# Nanobody design against a putative pterin-4-alpha-carbinolamine dehydratase

Target: MATQTPEPQSPETLTKKKCEPCEGGVDPYTREQSEAQLKNLPGWKLTDDGQRIRKQWTVKDFMAGMDFFNKCAEVAEADGHHPDLHIEGYRNASVELWTHAIGGLSENDFILAAKIDQLPIETKE

Starting nanobody (both chains numbered sequentially): QVQLVESGGGLVQTGDSLRLSCAASGRTRSVFTMGWFRQAPGKERELVAAISSLLNEEYYADFAKGRFTISRDNAKNMLYLRMSSLKPEDTAVYYCAASYAVVITTKAEDYDYWGQGTQVTVSS

This is the structural model for those sequences.
């Protein structure tokens, strides 16, 4: 039996990867694995059911949120892995990631989270 | 997969200018960072300049600042390096490279695709 737990990946390592198609039958990250990985992704939170990760920003204005999300879309289309994007109250932007094919979290969700963290966003200070 | 093909190298004299071109084809949307590296005989491959297509940010090595300009044409999938005030120490094989990274990286090992290189020789 494998006795080594893979080390959580750094943001630098994650952002250098490309998301790969995730087929059904692959086990999702456990809550423990997800929490360990999230220590390297400040601001991303695990949902109560352990199946998704989410991050929020208060953006400068509605267009700042839209500009940020257009860049998120470019990364998502390039990697073939897509987030849920929300703007509520015109300035409350959030991104939620999960892998539908497995009903939970895959490495792709953390790769995309790390890439999204590198994108410019104008926030309210 | 991404294919990169460089052109524009050659023999020039000190003080001349030269423009290198890199044509990218294939799944070019998968690579956000492109750069030019160079390798002189007996030396390691070193980054000259890089550009992030998504962030529209540029990086230049110290020896290139003020003399070299990186640019890209998204419509044509072309990367350029305009080199001016060339010196004999700029003599090297110049390589076009591309990376999955969104933020510019300066390490050759972080680039996933490479061209075959184009020789630039600067004579006295």

Every structure and binding outcome here is a computed prediction, not a measurement.

## Y100W

Q: Binder Y100, in CDR3, rests against target K18. How does Y100W affect the predicted favourability of binding?

A: It goes down. No reliable pose emerges, so the contacts cannot say why. The starting sequence remains the working design.

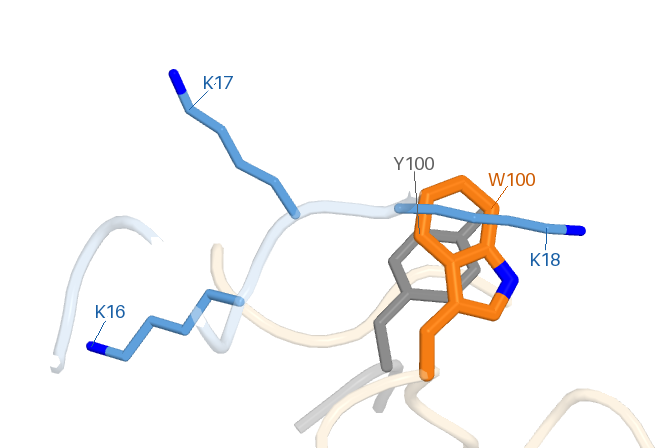
Y100W near target K16, K17 and K18, with the old side chain gray, the new one orange and target residues blue. Dashes in these pictures mark polar contacts in a single prediction; the text goes by what most predictions agree on, which may be fewer bonds.

## N56D

Q: Binder N56, in CDR2, has no lasting target contact. Is N56D a predicted downgrade?

A: No, essentially a lateral move, and it is not kept. D56 also makes no lasting contact. Binder L54 and V102 lose target K71 and K115 respectively, apparently at little cost.

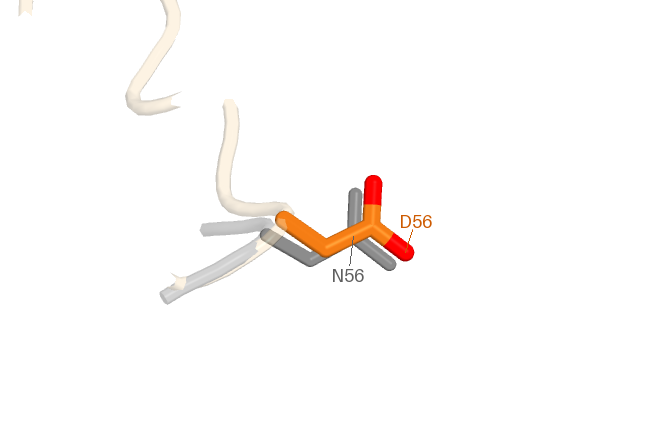
N56D, with no target residue close enough to draw.

## Y100S/D110S

Q: In CDR3, Y100 touches target K18, while D110 forms a salt bridge with target K16. Is Y100S/D110S a predicted improvement?

A: No, it is a large step backward, with no dependable pose. Losing both an aromatic surface and a charge pair may loosen the hold on these lysines, but this variant cannot apportion blame.

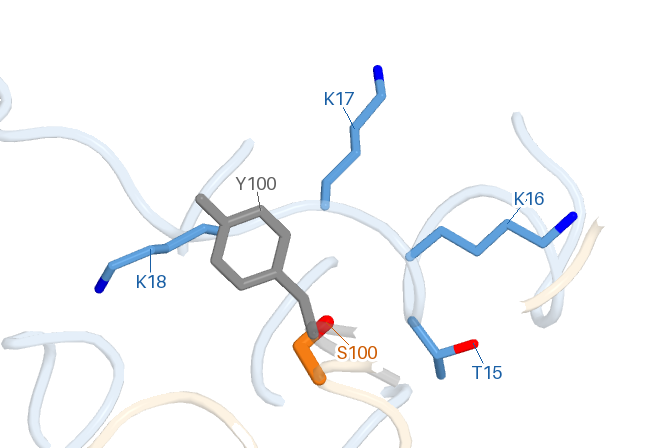
Y100S near target T15, K16, K17 and K18.

## L55F

Q: Binder L55, in CDR2, grazes target Q118, L119 and P120. With L55F, does predicted binding drop?

A: Yes, steeply, and no convincing pose is found. A rigid aromatic ring may fit poorly where leucine sits.

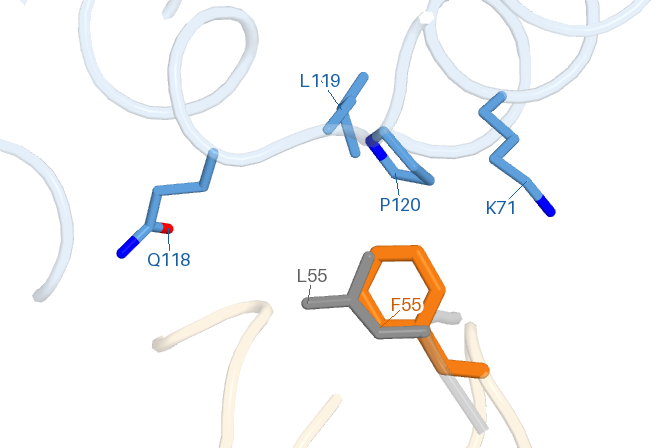
L55F near target K71, Q118, L119 and P120.

## S30E

Q: Binder S30, in CDR1, lightly brushes target K18 and A78. Say we introduce S30E: predicted gain, loss or no real change?

A: A large loss, with no trustworthy pose. Glutamate could in principle pair with lysine, but the site may not welcome a longer side chain.

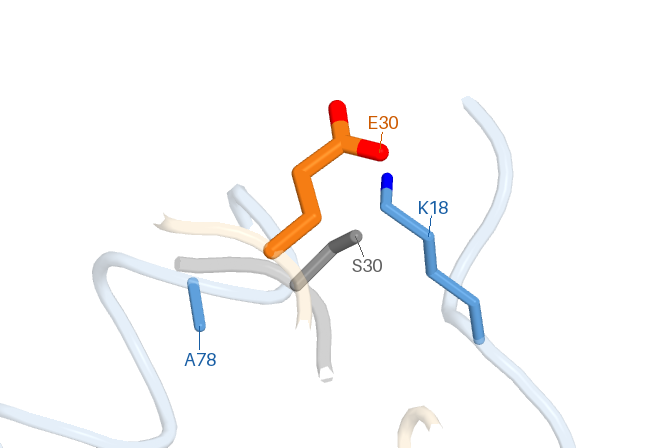
S30E near target K18 and A78.

## D112A

Q: Binder D112, in CDR3, has no consistent target contact. How does D112A affect the predicted favourability of binding?

A: It goes up, and D112A enters the working design. A112 makes no steady contact either, but binder Y100 now reaches target K16 and K17, while the L54 and V102 contacts with target K71 and K115 disappear. The benefit seems indirect, perhaps through CDR3 settling differently.

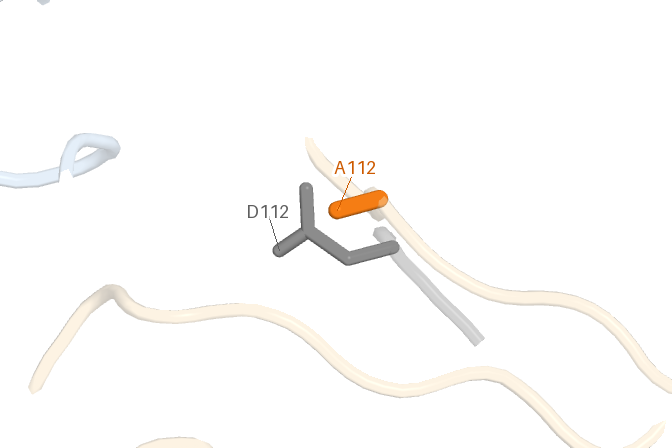
D112A, with no target residue within drawing range.

## R27G/Y100W

Q: Binder R27, in CDR1, has no stable target contact, and Y100 now lies along target K16, K17 and K18. Should R27G/Y100W be considered a predicted downgrade?

A: Yes, a downgrade. G27 gains no contact, and W100 keeps K17 and K18 but loses K16. That loss may matter, though either swap could be responsible.

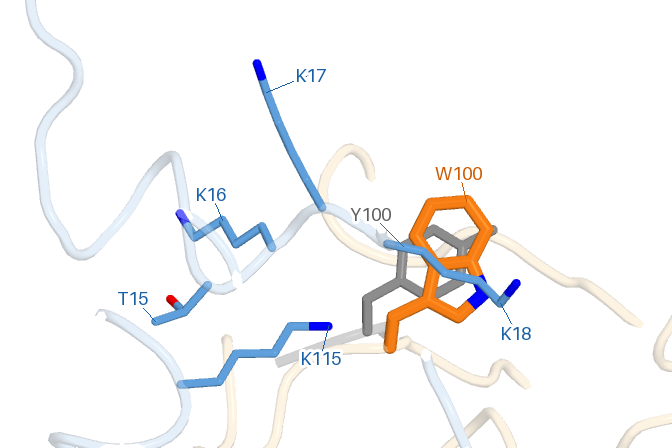
Y100W near target K16, K17, K18 and K115.

## Y100W with A112 in place

Q: Binder Y100 still spans target K16, K17 and K18. Is Y100W alone a predicted improvement over the working design?

A: No, it is a step backward. W100 again misses K16, and binder S30 loses target K18. The larger ring appears to fit less well in this setting, so R27G is not needed to explain the previous result.

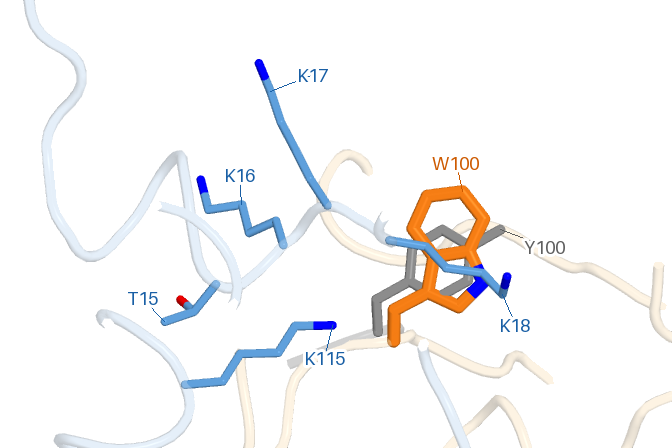
Y100W beside target K16, K17, K18 and K115.

## S30R

Q: Binder S30 sits against target K18 in the working design. With S30R, does predicted binding drop?

A: Yes, it drops. R30 touches K18 and hydrogen-bonds to the backbone of target C19 and A78, but brings its positive charge close to that of K18. Repulsion and added bulk may outweigh the new bonds.

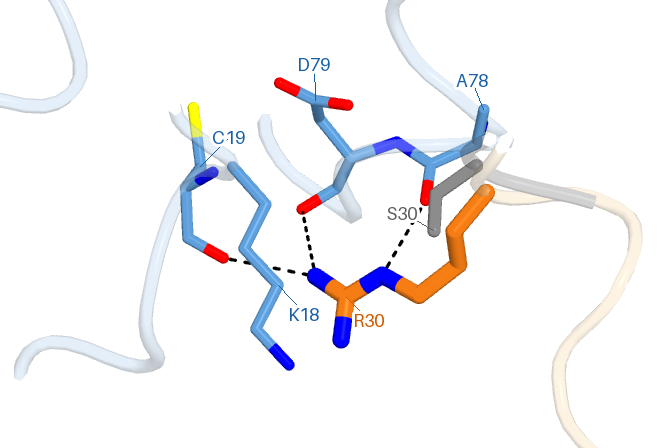
S30R near target K18, C19, A78 and D79.

## T33V/Y100W

Q: Binder T33, in CDR1, makes no regular target contact, while Y100 covers target K16, K17 and K18. With T33V/Y100W, do we expect gain, loss or no real change?

A: Gain, and both swaps join the working design. W100 touches K17 and K18 and forms a backbone hydrogen bond to target K115. Binder F32 gains target E74 and V102 regains K115, while S30 loses K18.

Since Y100W alone fares worse, T33V makes the difference in this pairing. V33 has no steady target contact, so replacing a hydroxyl with a methyl may help arrange the binder's own loops. T33V is untested alone.

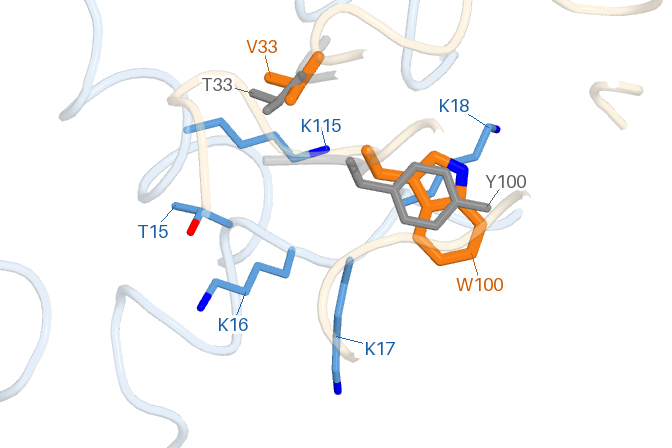
T33V/Y100W near target K16, K17, K18 and K115.

## S30M

Q: Binder S30 now only skims target K18 and A78. How does S30M affect the predicted favourability of binding?

A: It goes down, although M30 rests on K18 and binder R27 no longer sits near that like charge. Acidic, basic and neutral replacements have all done worse than serine, suggesting that their shared length is the problem.

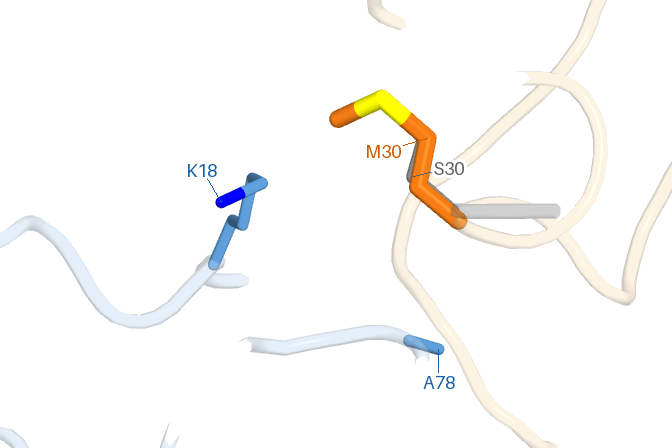
S30M near target K18 and A78.

## D110T

Q: Binder D110 lies against target K16 and forms a salt bridge with it. Is D110T a predicted downgrade?

A: Yes, a large one. T110 still touches K16 but cannot form the salt bridge, which suggests that the charge matters more than mere contact.

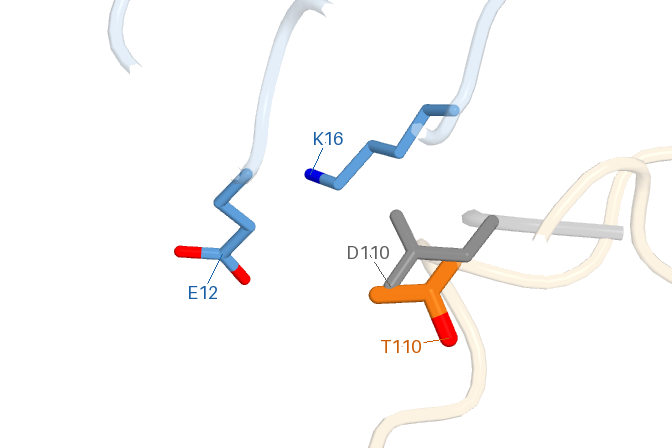
D110T near target E12 and K16.

## W100D

Q: Binder W100 leans on target K17 and K18, with a backbone hydrogen bond to K115. Is W100D a predicted improvement?

A: No, it is a step backward. D100 keeps the hydrogen bond and forms a salt bridge with K18, but loses K17. Binder S30 gains contacts with target K18 and A78, and V102 trades target K115 for V75. An exposed charge pair probably cannot replace a broad ring lying along the lysines' hydrocarbon stems.

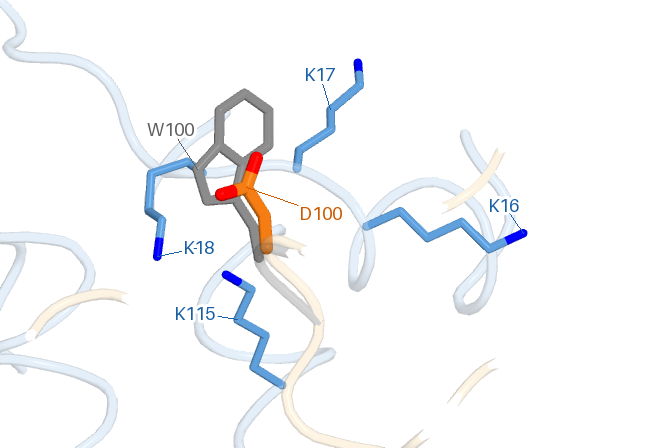
W100D near target K16, K17, K18 and K115.

## L55D

Q: Binder L55 now nestles against target P120. With L55D, does predicted binding drop?

A: Yes, sharply. D55 holds no steady contact, and binder V102 picking up target V75 and Q118 does not compensate. Together with L55F, this suggests a site suited to leucine's shape and nonpolar surface.

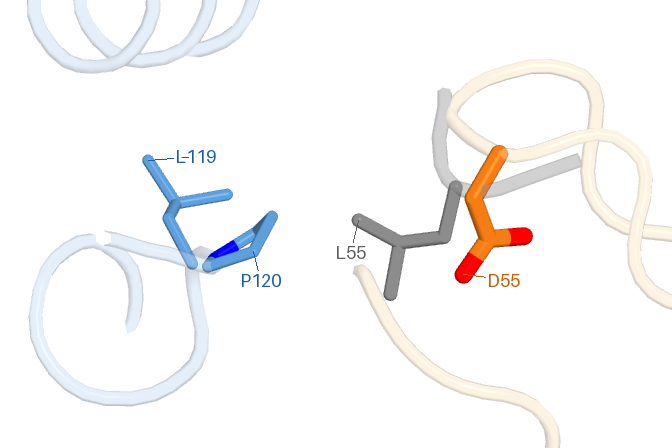
L55D near target L119 and P120.

## F32L

Q: Binder F32, in CDR1, meets E74, V75 and A78 on a target helix. Say we introduce F32L: predicted gain, loss or no real change?

A: Gain, and the swap is kept. L32 retains V75 and A78 but gives up E74, while binder L54 gains target K71 and V102 gains V75. The smaller side chain may let its neighbours settle closer to the helix.

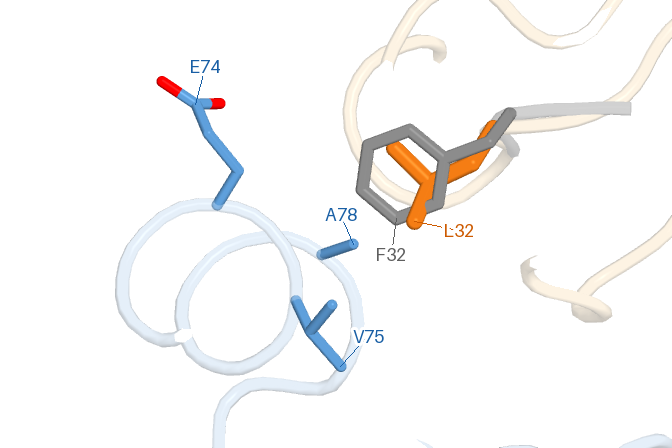
F32L near target E74, V75 and A78.

## What this target wants

The best design carries F32L/T33V/Y100W/D112A. It has a confidently modelled interface and is predicted to bind far better than the starting nanobody.

Final sequence: QVQLVESGGGLVQTGDSLRLSCAASGRTRSVLVMGWFRQAPGKERELVAAISSLLNEEYYADFAKGRFTISRDNAKNMLYLRMSSLKPEDTAVYYCAASWAVVITTKAEDYAYWGQGTQVTVSS

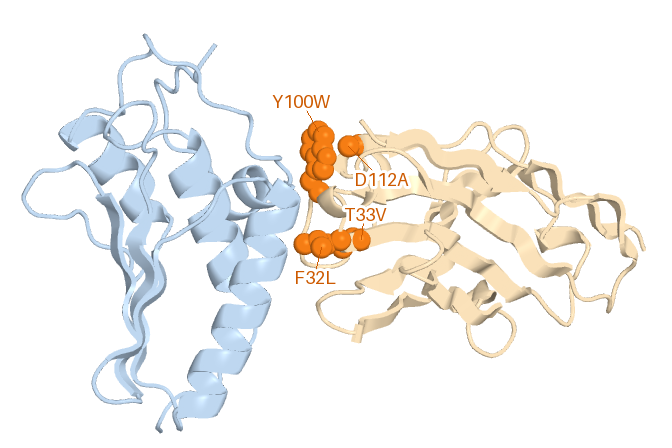
The final complex, with the target pale blue, the binder pale orange and the changed side chains as orange spheres.

Along the target's lysine stretch, the predictions favor an acidic binder residue at 110 to pair with K16, and an aromatic at 100 against K17 and K18. Tryptophan comes out ahead there only alongside V33.

Elsewhere they favor medium-sized aliphatic side chains: binder L32 on target V75 and A78, and L55 on P120. Binder L54 on target K71 and E74, V102 on V75 and K115, and V103 on Q118 continue the pattern, though none is varied. Away from direct contact, V33 with W100 is favored, as is A112.

The predictions argue against long side chains at binder position 30, phenylalanine or aspartate at 55, and losing the charge at 110. They also discourage adding acids simply because lysines are nearby.